User: The target is a DUF6673 domain-containing protein from Eubacteriales, possibly a single domain of it. How does this 63-residue minibinder sit on it?

Target: MAKKIELKNSDLELDIAGHVFTLNTGDPELLEKVSNFSEEAQKKAEDIGENKDYIKALKETIQFCLDTIDKILGESASKKIFEGKKVNLFDALNIINSINIEVKADMDNKFKAYSPNRAQRRSNKNKKK

Starting design: SNALAGALDPRFVNLDAMSPEELERYMRELLLAVARTARRTKRMVRTVRKRAAGEPVVEEPDD

The predicted pose of the binder on its target:
Amino acid sequence: MAKKIELKNSDLELDIAGHVFTLNTGDPELLEKVSNFSEEAQKKAEDIGENKDYIKALKETIQFCLDTIDKILGESASKKIFEGKKVNLFDALNIINSINIEVKADMDNKFKAYSPNRAQRRSNKNKKK
Amino acid sequence: SNALAGALDPRFVNLDAMSPEELERYMRELLLAVARTARRTKRMVRTVRKRAAGEPVVEEPDD
């Protein structure tokens, strides 16, 4: 009979506007999505700075942020978050920044939990064989 | 999607009523916010990738 190894649920859970979203911070695709956002946002800021149609630029930037939220949190995430609410660009950016902060914090905690120094420290207390 | 359709929520600025100078200032503030978010995100990604690769990391303060 094969030995069972259960996967621990290490996913990060975020409560945003009363909705819970799950992120696998160990998935390299998540970090790639966040990295893609950073590059696209930099280019968007440069392109907007050259565009004098400010109302159009604002609407496009808000949509870009909503699309980013959906890419990171899953399809329709931005619709759930802003359900019954008017969307403000600063609110959308704050949500993205909060996601990044929590992702980094979760990854930092996981690196501490699996660091060689943490394992060595616990082993020294428990006497190695 | 028509995310900006909306009334007098204090967090929503009536862009059609702004003077050209007010609109330009508001858009500069938004551009700075987008650019700041992008830089912070890029630093975060770089830091996490270095830690995953076992490289030394010096925490950079957010400005």

Model: The binder lays one long helix across the target's helices, running from target Tyr54 and Leu58, past Phe90, Leu93 and Phe37, to Leu31 and Phe111. The contacts are mostly hydrophobic, with the loops on either side adding salt bridges to target Asp91 and Lys104. All structures and effects here are computed, not measured, and come from comparing predicted interfaces.

User: Binder Met27 rests against target Ile48, Tyr54, Ala57 and Leu58. What happens on changing methionine 27 to arginine?

Model: Predicted affinity increases, and this variant becomes the parent sequence. Arg27 still lies against target Ile48 and Tyr54, and hydrogen bonds to the backbone of Ile48 and Gly49. Arginine probably suits this spot because its stem can pack while its tip reaches exposed carbonyls.

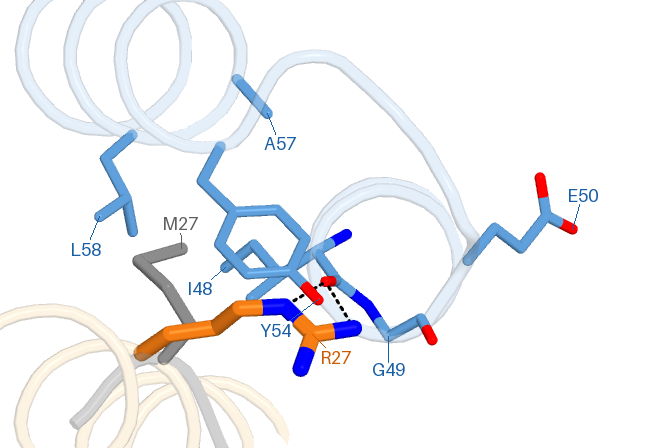
Methionine 27 to arginine near target Ile48, Gly49 and Tyr54, with the old side chain gray, the new one orange and target residues blue. Each close-up shows one of several predicted models, with close polar atoms joined by dashes; some don't hold up in repeat predictions, and the text doesn't count them.

User: What about phenylalanine 12 to leucine together with arginine 51 to leucine? Binder Phe12 touches target Ile62, while Arg51 pairs with target Asp108, leans on Phe111 and sits near the like charge of Lys104.

Model: The pair decreases predicted affinity, so neither is kept. Leu12 only grazes target Lys86, and Leu51 touches Asp108 and Phe111 without a salt bridge. The loss cannot be assigned to either mutation alone.

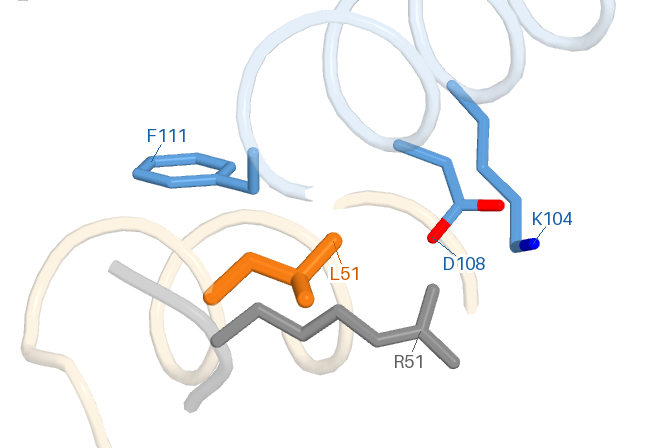
Arginine 51 to leucine, with target Lys104, Asp108 and Phe111.

User: Binder Ala33 sits against target Phe90. How does alanine 33 to threonine fare?

Model: Predicted affinity holds steady, and the parent sequence stays. Thr33 keeps target Phe90 and also reaches Leu93, so there seems to be room for a slightly larger side chain, but no reward.

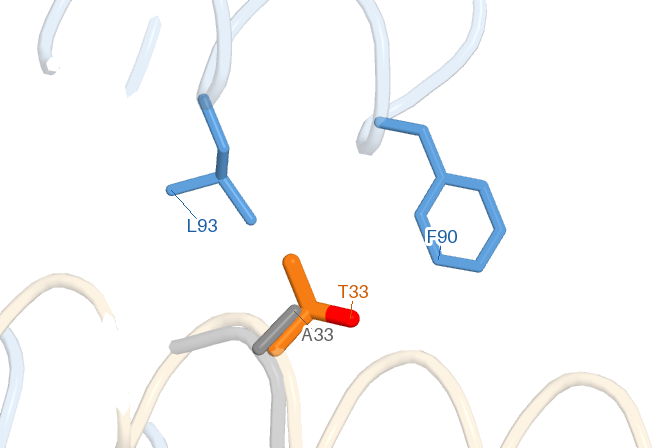
Alanine 33 to threonine, with target Phe90 and Leu93.

User: And alanine 7 to leucine, at a binder loop position with no consistent target contact?

Model: There is no real change in predicted affinity, and the mutation is dropped. Leu7 finds no lasting partner either, so its added hydrophobic surface presumably goes unused.

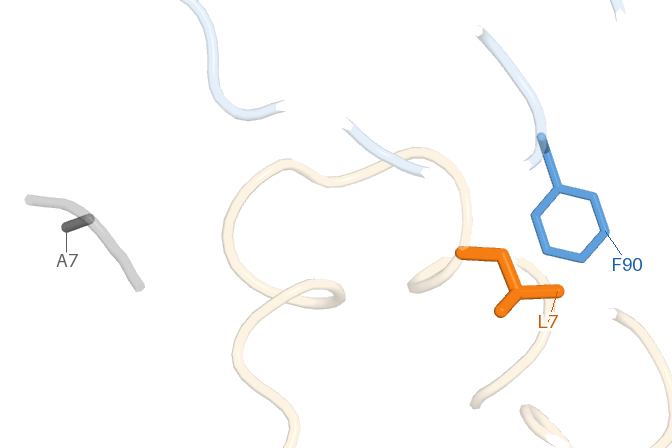
Alanine 7 to leucine near target Phe90, with the old binder overlaid on the new pose.

User: Returning to the binder residue against target Phe90, what does alanine 33 to glycine do?

Model: It decreases predicted affinity and is not retained. Gly33 loses target Phe90 and only brushes Leu93. Alanine and threonine both cover that ring, which suggests that at least a methyl group is useful here.

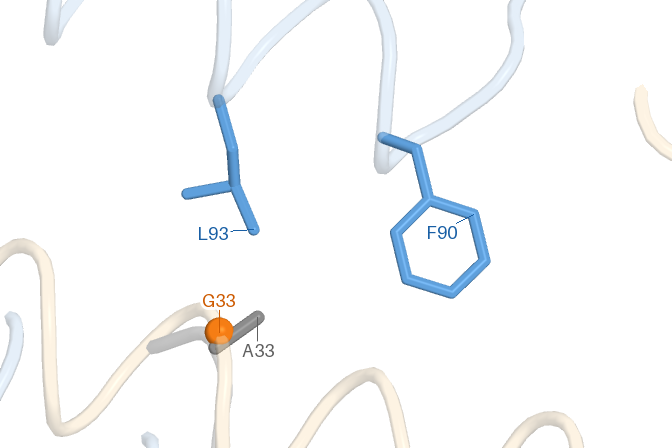
Alanine 33 to glycine, with target Phe90 and Leu93.

User: Binder Ala35 makes only glancing contact with target Ala45. What follows from alanine 35 to leucine?

Model: Predicted affinity decreases, leaving the parent sequence as it is. Leu35 does settle against target Ala45, but binder Glu29 loses target Phe90 and binder Ala38 loses target Gln42. The bulk may nudge the helix out of its fit.

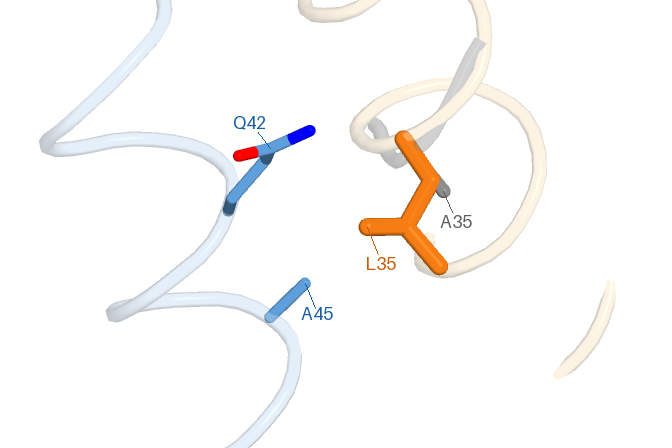
Alanine 35 to leucine, with target Gln42 and Ala45.

User: Binder Thr41 nestles against target Val34, Phe37 and Ser38 and hydrogen bonds to Asn100. How about threonine 41 to aspartate?

Model: Here predicted affinity decreases sharply, and threonine stays. Asp41 keeps those neighbors and even adds hydrogen bonds to target Ser38. The likely cost is burying a charge beside hydrophobic side chains, which the new bonds cannot repay.

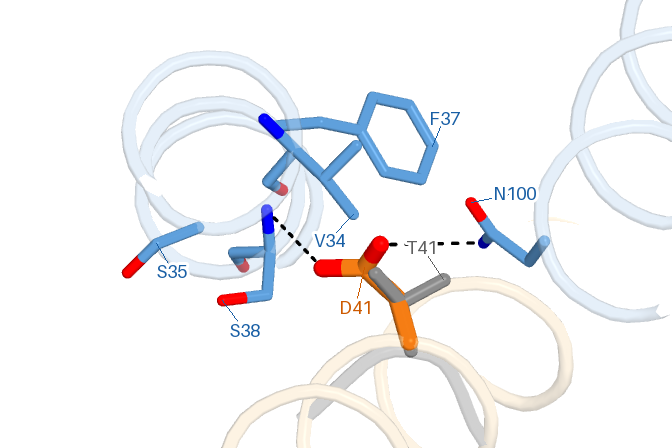
Threonine 41 to aspartate, with target Val34, Phe37, Ser38 and Asn100.

User: Suppose phenylalanine 12 to leucine is combined with leucine 30 to methionine. Binder Phe12 contacts target Ile62, and Leu30 meets target Leu58, Leu89 and Phe90.

Model: Together they increase predicted affinity, and both enter the parent sequence. Leu12 and Met30 touch the same target residues as their predecessors, so the contacts do not explain the gain. Neither can take the credit alone, especially as Leu12 also appears in the earlier pair that fares worse.

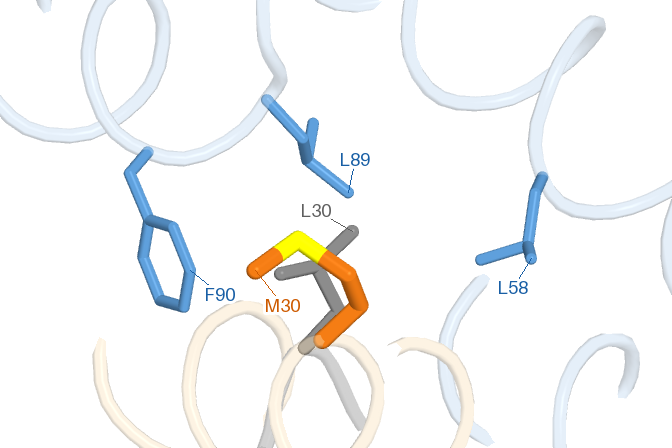
Leucine 30 to methionine, with target Leu58, Leu89 and Phe90.

User: Binder Met30 now lies against target Leu58, Leu89 and Phe90. What is the effect of methionine 30 to glycine?

Model: Predicted affinity increases, making this the new parent sequence. Gly30 hardly touches target Leu89 and Phe90, but the binder's N-terminal loop gains contacts: Leu8 meets target Gln63, and Asp9 bonds to Gln63 through its backbone and touches Leu66. Removing the side chain may let the binder settle in a way that brings this loop closer.

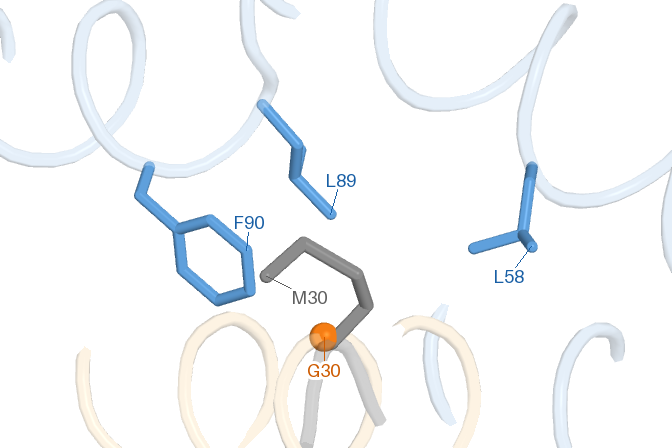
Methionine 30 to glycine, with target Leu58, Leu89 and Phe90.

User: What about aspartate 9 to valine with arginine 27 to phenylalanine? Binder Asp9 has those contacts with target Gln63 and Leu66, and Arg27 bonds to the backbone of target Ile48 and Gly49 while resting on Tyr54.

Model: The result is a large decrease in predicted affinity, and both are discarded. The binder adopts a different pose, with Val9 on target Phe90 and Phe27 against Ile48, Leu58 and Leu89. Losing the hydrogen bonds at both positions may unseat it, though the two effects cannot be separated.

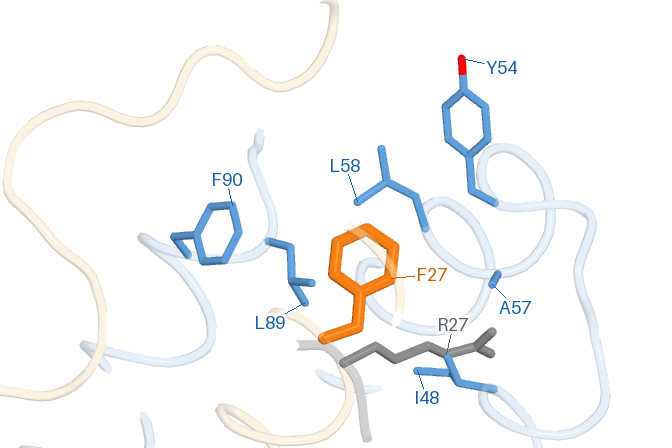
Arginine 27 to phenylalanine near target Ile48, Leu58 and Leu89, with the old binder overlaid on the new pose.

User: Binder Arg49 touches target Leu31 and forms a salt bridge with Glu32. Does arginine 49 to methionine matter?

Model: Predicted affinity is essentially unchanged, so arginine remains. Met49 gives up the salt bridge and only skims target Leu31. That charge pair probably adds little, as is common where water competes for both partners.

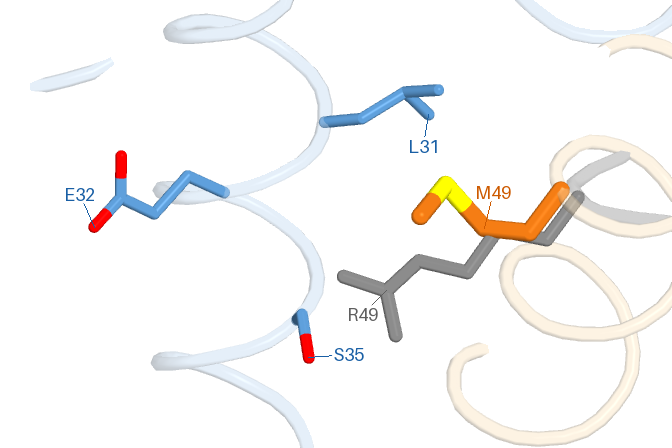
Arginine 49 to methionine, with target Leu31, Glu32 and Ser35.

User: And methionine 44 to lysine, where the binder's methionine lies along target Asn100, Val103 and Lys104?

Model: The variant matches the parent sequence in predicted affinity and is not adopted. Lys44 keeps target Asn100 and Lys104 and trades Val103 for Ile101. Its long carbon chain can apparently stand in for methionine.

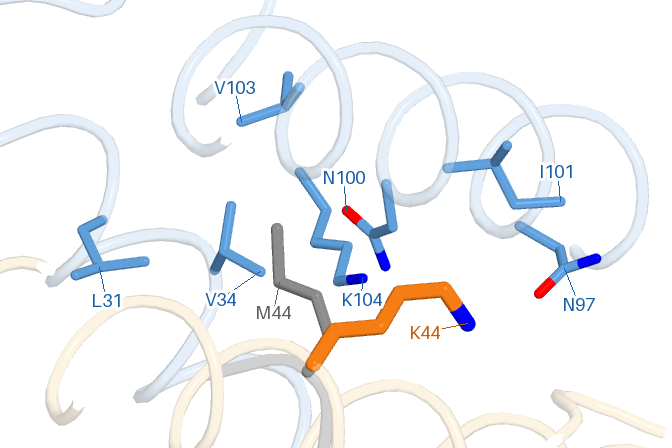
Methionine 44 to lysine, with target Asn100, Ile101, Val103 and Lys104.

User: Binder Val34 fits among target Ala41, Ala45, Leu89 and Leu93. What comes of valine 34 to tyrosine?

Model: A decrease in predicted affinity, so valine is kept. Tyr34 hydrogen bonds to the backbone of target Ala41 and reaches toward Thr61, Phe64 and Cys65, but binder Arg11 loses target Phe82 and binder Leu23 loses target Tyr54. The ring may be too large to fit without disturbing the rest of the interface.

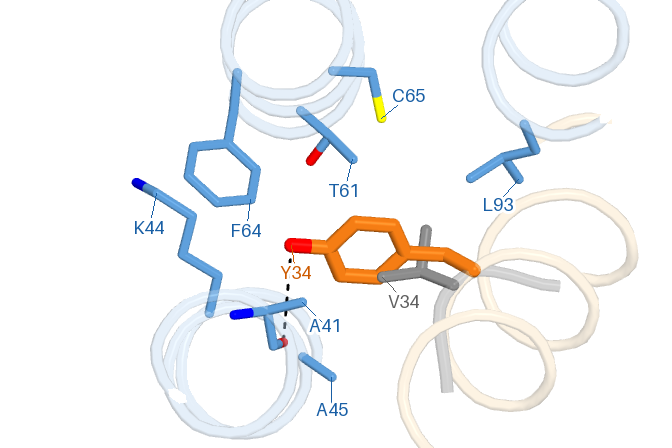
Valine 34 to tyrosine, with target Ala41, Thr61, Phe64, Cys65 and Leu93.

User: In this parent sequence, binder Ala7 just brushes target Gln63. How does alanine 7 to isoleucine compare?

Model: Predicted affinity stays level, and alanine remains. Ile7 makes the same faint contact, which, along with the leucine variant, suggests this position contributes little.

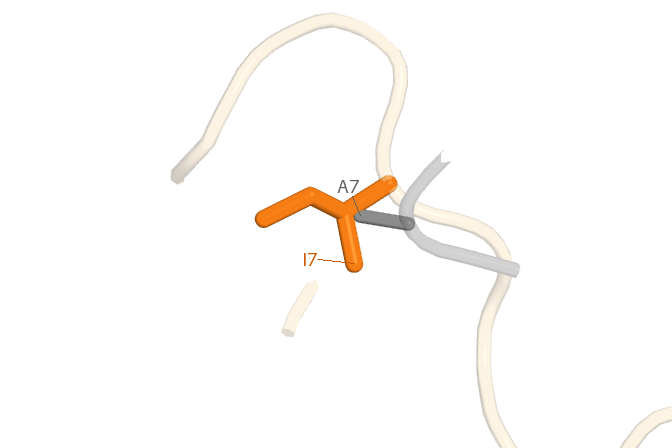
Alanine 7 to isoleucine, with no target residue near enough to draw.

User: Binder Arg51 still pairs with target Asp108, touches Phe111 and sits close to Lys104. What does arginine 51 to aspartate do?

Model: Reversing the charge leaves predicted affinity about the same, and it is not carried forward. Asp51 keeps target Phe111 and, though now near the like charge of Asp108, pairs with Arg118. This region offers partners of both signs, so one salt bridge may simply replace the other.

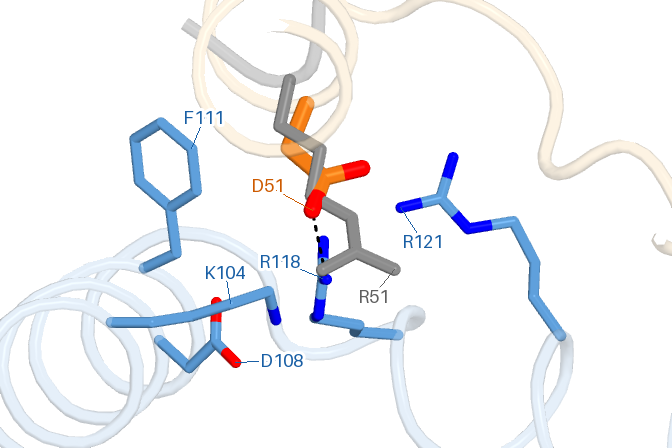
Arginine 51 to aspartate, with target Lys104, Asp108, Phe111 and Arg118.

User: Binder Val45 presses against target Leu31, Val34 and Ser35. What happens with valine 45 to glycine?

Model: Predicted affinity decreases, and the parent sequence stands. Gly45 has no stable target contact, so a hydrophobic patch is probably left uncovered. Glycine may also loosen the helix.

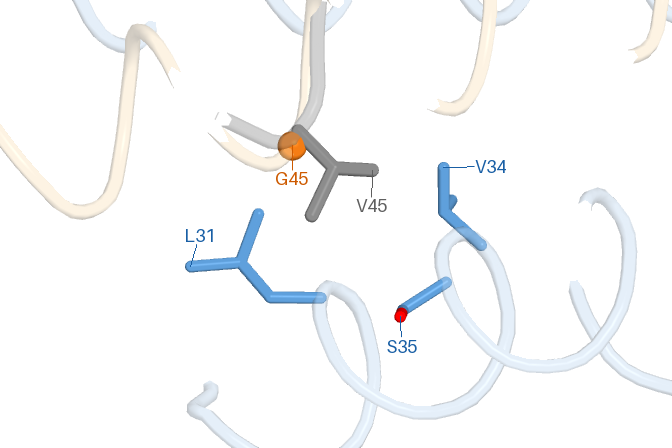
Valine 45 to glycine, with target Leu31, Val34 and Ser35.

User: Which design comes out best overall?

Model: The one carrying phenylalanine 12 to leucine, methionine 27 to arginine and leucine 30 to glycine, reached by way of methionine. Its predicted affinity is far higher than the starting design's, and its interface is modelled with confidence.

Final design: SNALAGALDPRLVNLDAMSPEELERYRREGLLAVARTARRTKRMVRTVRKRAAGEPVVEEPDD

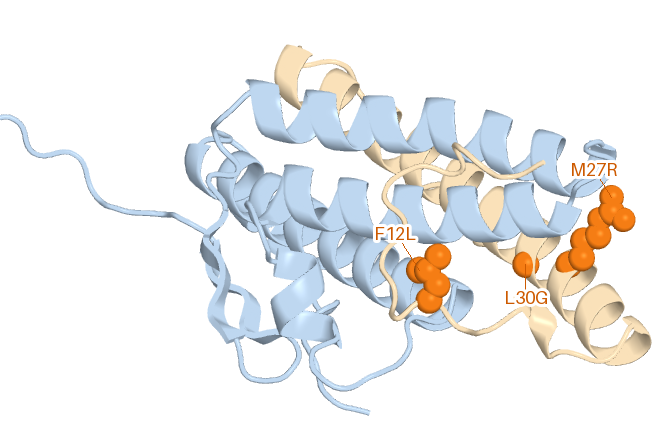
The whole final complex, with the target pale blue, the binder pale orange and side chains that differ from the start as orange spheres.

User: So what does this target want from a binder?

Model: The predictions favor a closely fitting helix with modest side chains at its center. Binder position 33 suits alanine or threonine against target Phe90, and position 34 suits valine beside Leu89 and Leu93. Position 41 prefers neutral threonine to aspartate near target Phe37 and Asn100, and position 45 wants a hydrophobic side chain such as valine over Leu31 and Val34.

Toward the helix's start, they favor arginine at binder position 27, reaching the backbone of target Ile48 and Gly49, and glycine at 30. With these, the binder's N-terminal loop joins in, placing Asp9 at target Gln63 and Leu12 at Ile62. Binder positions 7, 44, 49 and 51 tolerate the single mutations tried, without gain.

The predictions argue against bulk at binder positions 34 and 35, a negative charge at 41, glycine at 33 or 45, and making 9 and 27 hydrophobic together. A new local contact appears to help only when the rest of the binder can stay well seated.